A binder for this site on a Pseudomonadota Lrp/AsnC family transcriptional regulator has to satisfy several kinds of chemistry at once. Short stretches of helix and loop present three arginines, an aspartate, small polar groups and a few hydrophobic side chains. Covering polar groups costs them their contact with water, so the binder, an antibody Fv, must offer partners in return.

Target sequence: MDEFDLKILRLLQRDSTLSVDALAEEVGLSRNACWRRVKLLEGSGVILGRRALLDPEALGCNLMAIVLIRTTGHDTGWREAFQRAVATMPEVVGAYRMTGDLDYMLRVRVADMVAYDRFYKALTSRVQIADISASFVMEFLKDTTELPL

Starting design: VH: EVQLQESGPSLVKPSQTLSLTCSVTGDSSSKSAISWIRKFPGNKLEYMGYISYDGSTYYHPSLKSRISITRDTSKNQYYLQLNSVTTEDTATYYCARSFLDYWGQGTSVTVSS VL: DIVLTQSPATLSVTPGDSVSLSCRASQSIGDDLHWYQQKSHESPRLLIKYATTRLSGIPSRFSGSGSGTDFTLSINSVETEDFGMYFCQQDLITPPTFGGGTKLEIK

Computed backbone of the complex, before any changes:
Amino acid sequence: MDEFDLKILRLLQRDSTLSVDALAEEVGLSRNACWRRVKLLEGSGVILGRRALLDPEALGCNLMAIVLIRTTGHDTGWREAFQRAVATMPEVVGAYRMTGDLDYMLRVRVADMVAYDRFYKALTSRVQIADISASFVMEFLKDTTELPL
Amino acid sequence: EVQLQESGPSLVKPSQTLSLTCSVTGDSSSKSAISWIRKFPGNKLEYMGYISYDGSTYYHPSLKSRISITRDTSKNQYYLQLNSVTTEDTATYYCARSFLDYWGQGTSVTVSS
Amino acid sequence: DIVLTQSPATLSVTPGDSVSLSCRASQSIGDDLHWYQQKSHESPRLLIKYATTRLSGIPSRFSGSGSGTDFTLSINSVETEDFGMYFCQQDLITPPTFGGGTKLEIK
Repeated sequence: MDEFDLKILRLLQRDSTLSVDALAEEVGLSRNACWRRVKLLEGSGVILGRRALLDPEALGCNLMAIVLIRTTGHDTGWREAFQRAVATMPEVVGAYRMTGDLDYMLRVRVADMVAYDRFYKALTSRVQIADISASFVMEFLKDTTELPL
Repeated sequence: EVQLQESGPSLVKPSQTLSLTCSVTGDSSSKSAISWIRKFPGNKLEYMGYISYDGSTYYHPSLKSRISITRDTSKNQYYLQLNSVTTEDTATYYCARSFLDYWGQGTSVTVSS
Repeated sequence: DIVLTQSPATLSVTPGDSVSLSCRASQSIGDDLHWYQQKSHESPRLLIKYATTRLSGIPSRFSGSGSGTDFTLSINSVETEDFGMYFCQQDLITPPTFGGGTKLEIK
């Protein structure tokens, strides 16, 4: 991983639609050298993929809930049920096991509070949860996938 | 399977424009760039420039004021124009795929004063 | 521009000899060095890409080595069809540049 590779990654994570020619010019490489490096970064798994960014409001899923969970149990059966639930529920766009006082945090996207309530009922019917709380995001101040390179 | 063929005049007078065509066959990739390279008497090779699949061009700085590389994607043909030629432009001209893995046969051009 | 200096300019050998051709870059180019063969009245043919990777169809008697600034093309047991010009080329930094060539000729 050298300075050319880091420049490539900084540019691509902000605009993955850049042509190889445009990228090469920006990083100071020949077209062929730049192309090779991008292919190596993809092949090594440093670049995980490329995806479009979508407007949640235009698509009817603008409400985001931050859901904090404390479990009553830690057995294998509970964990498997929880993992299956979050994996199969498309409303869950992020699920994290945490250190500290609470056990899990979910990022949930739904259209409105009625849809959130449906999600809540589906989740709690699949797994036993000691404490569950939801905070709804009022304003997105910063929400980026960019890494600090 | 990939084949490139250069064509154009073998003799050009000083101050005129040299125009060459590269015809490409057998290449299923529409995302390649085509490069132009020339070999001078005395076996010196010079990279002249390229045109990419999206129409972006690169020109060697020493040629930038008088070179133009264009294409006609419907004919799969690529064109080199070199303006205001001198006897120092006498060379064999090649087109090649961007990784320089496939080269045309070359066309010899003499600029006669 | 990155200057590539090839040596020797001419190498006279008998078929069966083993030879080494040198290419030296004016600054580090990592492994972005490629070797071409050009026989009389033919176009260049890519033999080795990225210093060491032999293209499909190129005889195993050809091998490349080196990185950074110093590169070598080796031909183990030269055959009569190997005589001609050999060029190195860098493609790390624009403009791509070629070496002045080494002529491999029969003694």

Nothing here is measured: the structures are computed, and each change in binding reflects how a structure prediction model rates that mutant's interface. Numbering runs sequentially along each chain, without an antibody numbering scheme. Binder residues are labelled VH or VL.

## VH 53, VH 99 and VL 91

The first mutant combines VH tyrosine 53 to asparagine, VH phenylalanine 99 to tyrosine and VL aspartate 91 to tyrosine, and is predicted to weaken binding. In the starting design, VH Tyr53 grazes target Arg31, VH Phe99 rests against target Asn32 and Trp35, and VL Asp91 hydrogen-bonds to target Ser30 and Asn32. The model cannot place the mutant reliably, so its new contacts are unknown. Crowding of the polar contacts is plausible, but no single swap can be blamed. The starting design remains the working design.

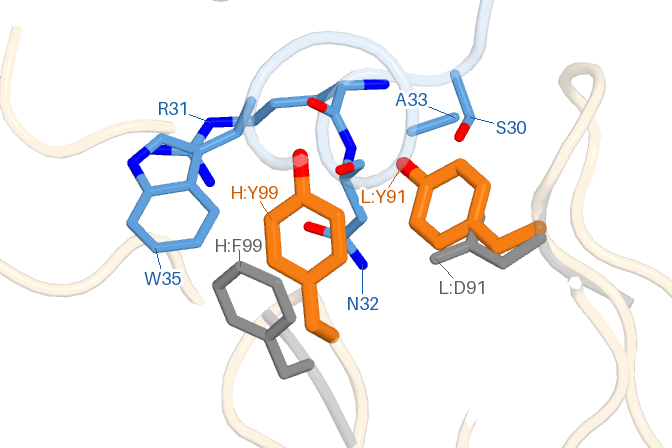
VH phenylalanine 99 to tyrosine and VL aspartate 91 to tyrosine near target Ser30, Asn32 and Trp35, with old side chains gray, new ones orange and target residues blue. Each close-up shows one of several predicted models, with close polar atoms joined by dashes; a bond that most other predictions lack is treated as absent in the text.

## VH 54, VH 99 and VL 93

With VH aspartate 54 to serine, VH phenylalanine 99 to glycine and VL isoleucine 93 to tyrosine, the Fv is less likely to bind, by the model. Serine removes a negative charge near target Asp21, which ought to help. However, glycine deletes the ring that meets target Asn32 and Trp35, and tyrosine alters the hydrophobic contact with target Phe4. Either could outweigh the relief, and no dependable pose emerges to decide between them.

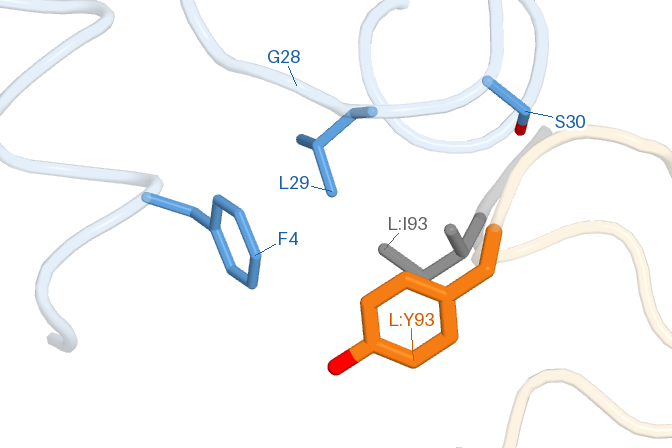
VL isoleucine 93 to tyrosine beside target Phe4, Gly28, Leu29 and Ser30.

## VH 100, VL 92 and VL 93

Swapping VH leucine 100 to glycine, VL leucine 92 to phenylalanine and VL isoleucine 93 to valine also weakens predicted binding. VH Leu100 has no lasting target contact, though glycine could loosen its loop, CDR-H3. VL Leu92 lies against target Leu29 and forms a backbone-to-backbone hydrogen bond with target Ser30, while VL Ile93 meets target Phe4. Resizing both neighbours may spoil that fit, although the mutant's placement is too uncertain to tell.

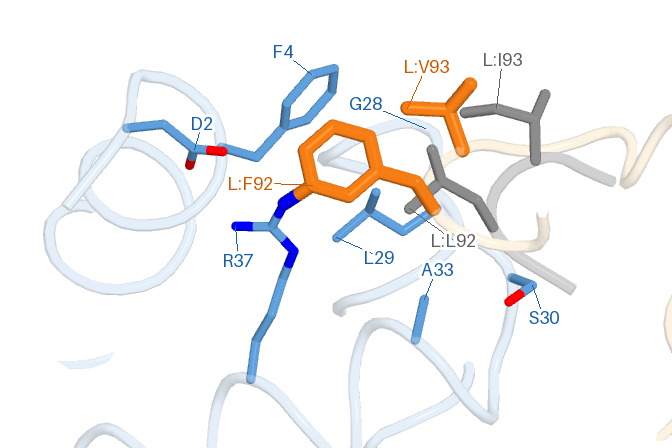
VL leucine 92 to phenylalanine and isoleucine 93 to valine, with target Phe4, Leu29, Ser30 and Arg37.

## VL 93

On its own, VL isoleucine 93 to phenylalanine is predicted to weaken binding. An aromatic ring seems a natural partner for target Phe4, which the isoleucine touches from CDR-L3, yet the model finds no convincing complex. In this working design, the flat ring may not settle where the branched chain does.

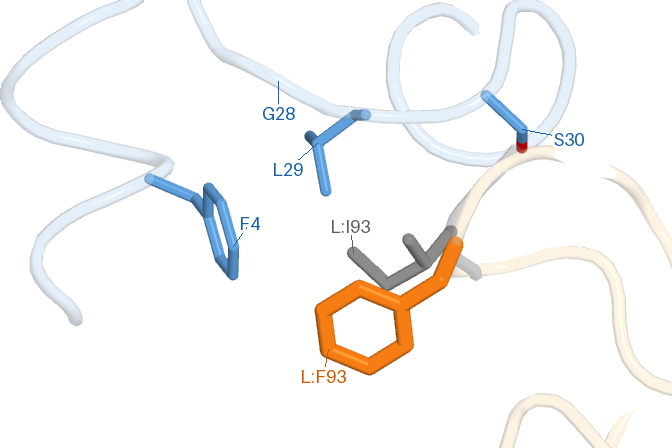
VL isoleucine 93 to phenylalanine near target Phe4 and Leu29.

## VH 99

The single swap of VH phenylalanine 99 to tyrosine makes binding less likely, by the model, and leaves the pose unresolved. It adds only a hydroxyl to the CDR-H3 ring lying against target Asn32 and Trp35. That group may lack room or a hydrogen-bond partner. Together with the glycine mutant, this suggests a preference for a plain hydrophobic ring.

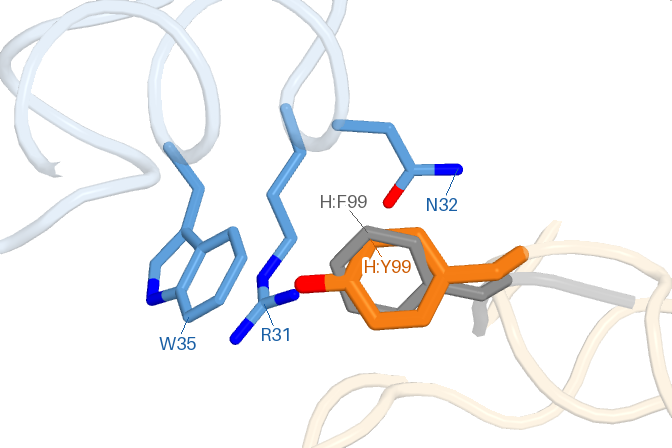
VH phenylalanine 99 to tyrosine beside target Arg31, Asn32 and Trp35.

## VL 32

Predicted binding weakens with VL aspartate 32 to asparagine. This CDR-L1 aspartate only brushes target Ala33, and the mutant has no reliable pose, so direct contacts explain little. Since asparagine keeps the size and removes the charge, the loss may be one of longer-range attraction to the target's arginines.

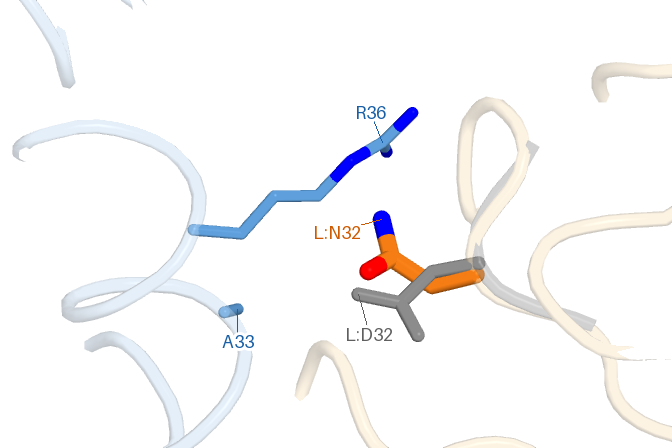
VL aspartate 32 to asparagine with target Ala33 and Arg36.

## VH 53, VH 99 and VL 92

A mutant carrying VH tyrosine 53 to asparagine, VH phenylalanine 99 to tyrosine and VL leucine 92 to asparagine is less likely to bind, by the model. Its contacts cannot be assigned. VL Asn92 could in principle keep the backbone bond to target Ser30, but its amide is a poor match for target Leu29. Because the VH 99 swap is unfavourable alone, the other two cannot be judged here.

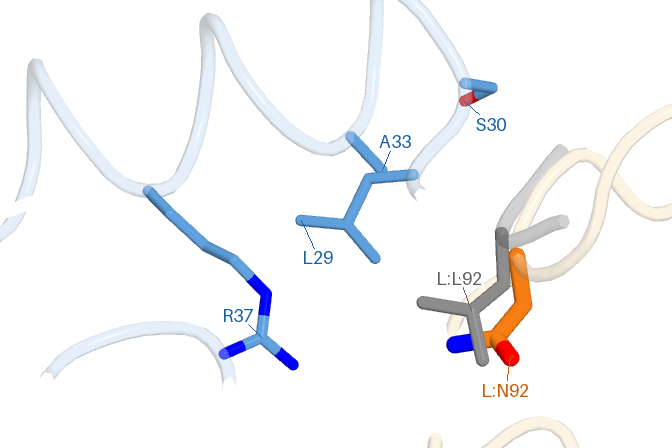
VL leucine 92 to asparagine near target Leu29, Ser30, Ala33 and Arg37.

## VH 50

Changing VH tyrosine 50 to asparagine is predicted to weaken binding. This CDR-H2 tyrosine does two jobs, hydrogen-bonding to target Asp21 and leaning against target Arg31. Asparagine can donate a hydrogen bond, but is probably too short to serve both residues, and the model no longer settles on a pose.

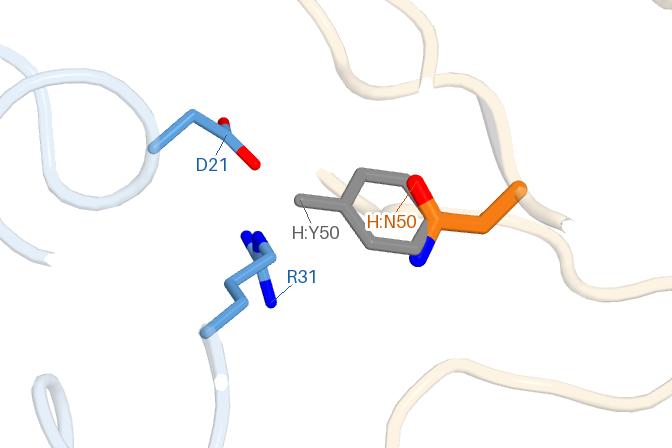
VH tyrosine 50 to asparagine with target Asp21 and Arg31.

## VL 91

VL aspartate 91 to leucine lowers the modelled likelihood of binding. The aspartate sits against target Asn32 and hydrogen-bonds to both that residue and target Ser30. Leucine has a similar branched outline but no polar side-chain atoms. No trustworthy pose is available, but both this and the earlier tyrosine mutant are consistent with a need for a compact hydrogen-bond acceptor.

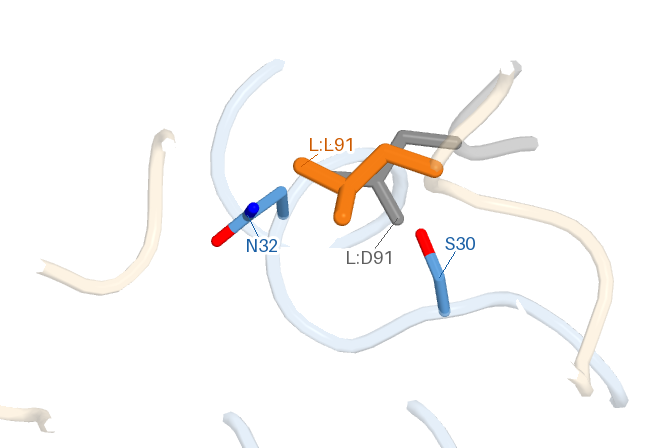
VL aspartate 91 to leucine beside target Ser30 and Asn32.

## VL 93 again

With VL isoleucine 93 to histidine, predicted binding is weaker and the complex ill-defined. A polar ring replaces the hydrocarbon next to target Phe4, presumably a poorer match. Phenylalanine also loses ground in this working design, however, so shape may matter as much as polarity.

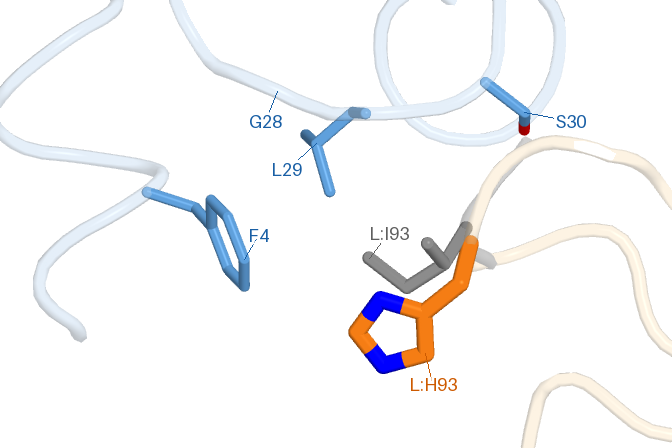
VL isoleucine 93 to histidine near target Phe4 and Leu29.

## VL 50

The model rates VL tyrosine 50 to phenylalanine as less likely to bind. The CDR-L2 tyrosine lies against target Arg36, and the swap keeps its ring while removing the hydroxyl. That group may suit the arginine's polar surroundings, but it has no identified hydrogen bond to the target and the mutant cannot be placed, so the cause is unclear. After all these mutants, the working design is still the starting one.

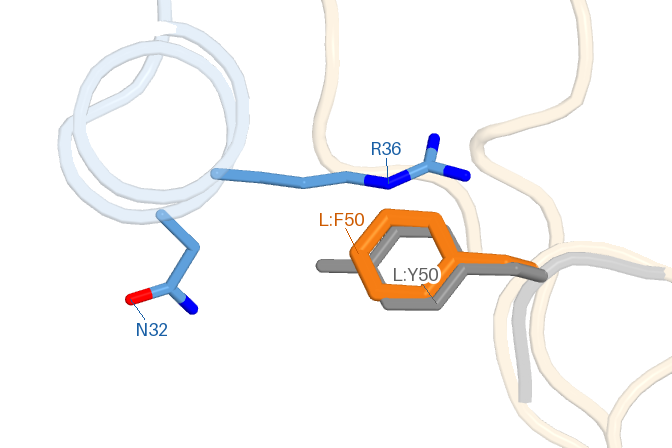
VL tyrosine 50 to phenylalanine with target Asn32 and Arg36.

## VH 53

VH tyrosine 53 to glutamate is predicted to strengthen binding by a large margin. Where the CDR-H2 tyrosine merely skims target Arg31, glutamate forms a salt bridge with it. VH Ser98 also gains a hydrogen bond to that arginine, while VH Ser56 loses contact with target Asp21. The likely reason for the gain is that a long, negative side chain can reach and pair with the guanidinium group, which the asparagine in earlier mutants has no charge to do. This mutant becomes the working design.

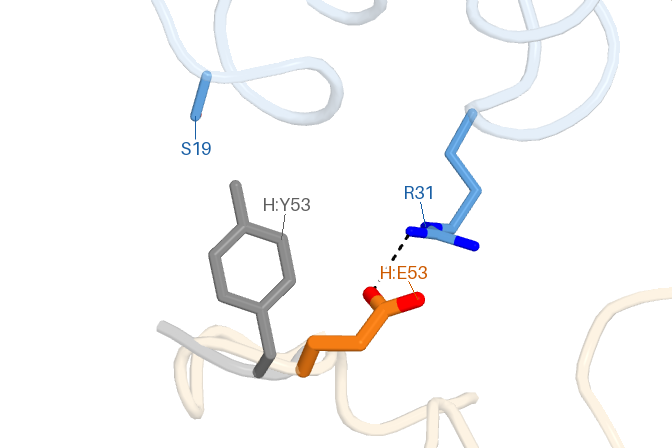
VH tyrosine 53 to glutamate near target Ser19 and Arg31.

## VH 29, VH 30 and VH 98

Together, VH serine 29 to isoleucine, VH serine 30 to threonine and VH serine 98 to aspartate leave predicted binding essentially unchanged. The two CDR-H1 positions make no persistent target contact before or after. VH Asp98 turns the serine's hydrogen bond with target Arg31 into a salt bridge and keeps the backbone bond to target Asn32. Upgrading an existing polar contact may gain little once the cost of stripping water from a carboxylate is paid. These swaps are not carried forward.

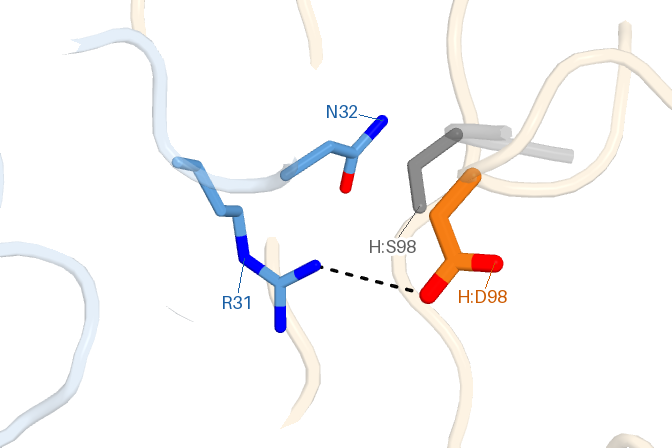
VH serine 98 to aspartate beside target Arg31 and Asn32.

## VL 94

The swap of VL threonine 94 to asparagine makes the Fv more likely to bind, by the model. Threonine makes only glancing contact with target Leu29 and Ser30, whereas asparagine sits firmly against Ser30. Across the interface, VH Ser56 regains its contact with target Asp21. The slightly longer polar side chain appears to fit this loop better, and it joins VH Glu53 in the working design.

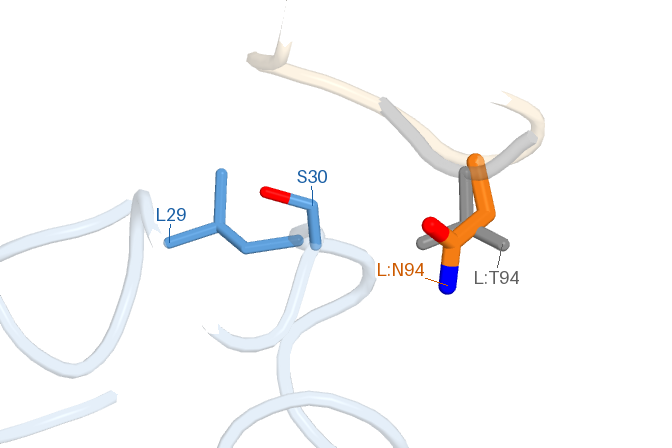
VL threonine 94 to asparagine with target Leu29 and Ser30.

## VH 32, VL 93 and VL 96

Combining VH serine 32 to aspartate, VL isoleucine 93 to phenylalanine and VL proline 96 to leucine is predicted to strengthen binding, and all three are kept. VH Asp32 converts a marginal contact with target Arg31 into a salt bridge. VL Ile93 by now only grazes target Gly28 and Ser30, whereas phenylalanine packs against target Phe4 and Leu29. VL Leu96 lightly touches target Ser30 and Asn32, where proline made no steady contact. Elsewhere, VL Asp32 gains a salt bridge to target Arg36, and VL Asp91 gives up one hydrogen bond to target Ser30.

Credit cannot be divided among the swaps. The same phenylalanine weakens predicted binding in the starting design, so either its surroundings now suit it or its companions compensate.

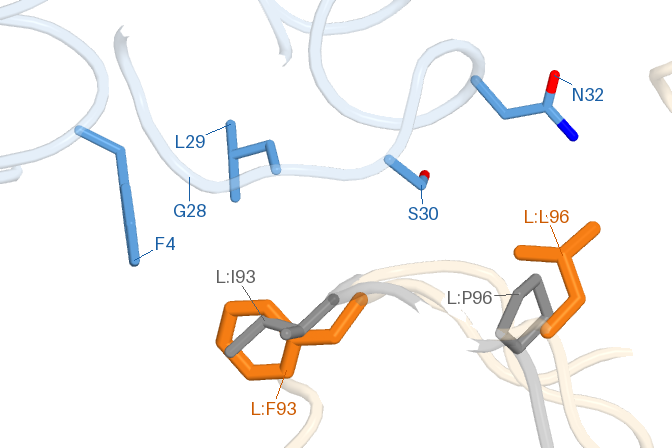
VL isoleucine 93 to phenylalanine and proline 96 to leucine, with target Phe4, Leu29, Ser30 and Asn32.

## What the target asks of a binder

This last mutant is the best overall, carrying VH Asp32 and Glu53 with VL Phe93, Asn94 and Leu96. By the model it is far more likely to bind than the starting design, although confidence in its interface is only moderate.

Final design: VH: EVQLQESGPSLVKPSQTLSLTCSVTGDSSSKDAISWIRKFPGNKLEYMGYISEDGSTYYHPSLKSRISITRDTSKNQYYLQLNSVTTEDTATYYCARSFLDYWGQGTSVTVSS VL: DIVLTQSPATLSVTPGDSVSLSCRASQSIGDDLHWYQQKSHESPRLLIKYATTRLSGIPSRFSGSGSGTDFTLSINSVETEDFGMYFCQQDLFNPLTFGGGTKLEIK

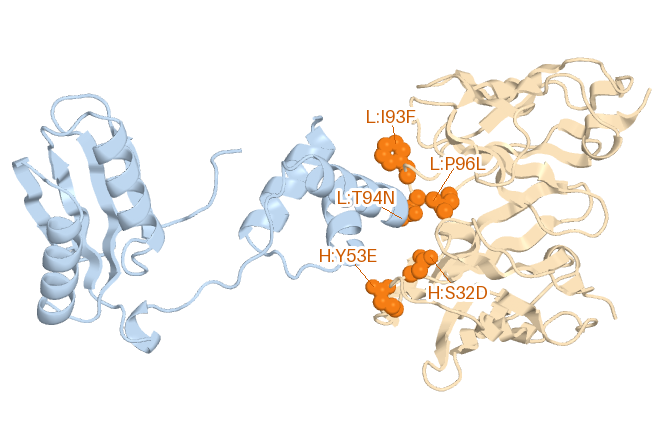
The whole final complex, with the target pale blue, the binder pale orange and side chains that differ from the start as orange spheres.

The predictions favour carboxylates facing the target's arginines. Target Arg31 pairs first with VH Glu53, the clearest single gain, and in the final model with VH Asp32, where the glutamate's bridge is no longer among the main contacts. Target Arg36 is met by VL Asp31, Asp32 and Tyr50. More charge is not automatically better, as the mutant with VH Asp98 shows.

The polar residues are best served by hydrogen-bonding partners: VH Tyr50 and Ser52 for target Asp21, and VL Asp91 for target Ser30 and Asn32, with VL Asn94 fitting against Ser30. Hydrophobic side chains are favoured at VH 99, against target Asn32 and Trp35, and at VL 92 and 93, against target Leu29 and Phe4, although the best shape at VL 93 appears to depend on context. The predictions argue against neutralising VL Asp32, making VL 91 hydrophobic, shortening VH Tyr50, adding a hydroxyl to VH Phe99 or removing the one on VL Tyr50.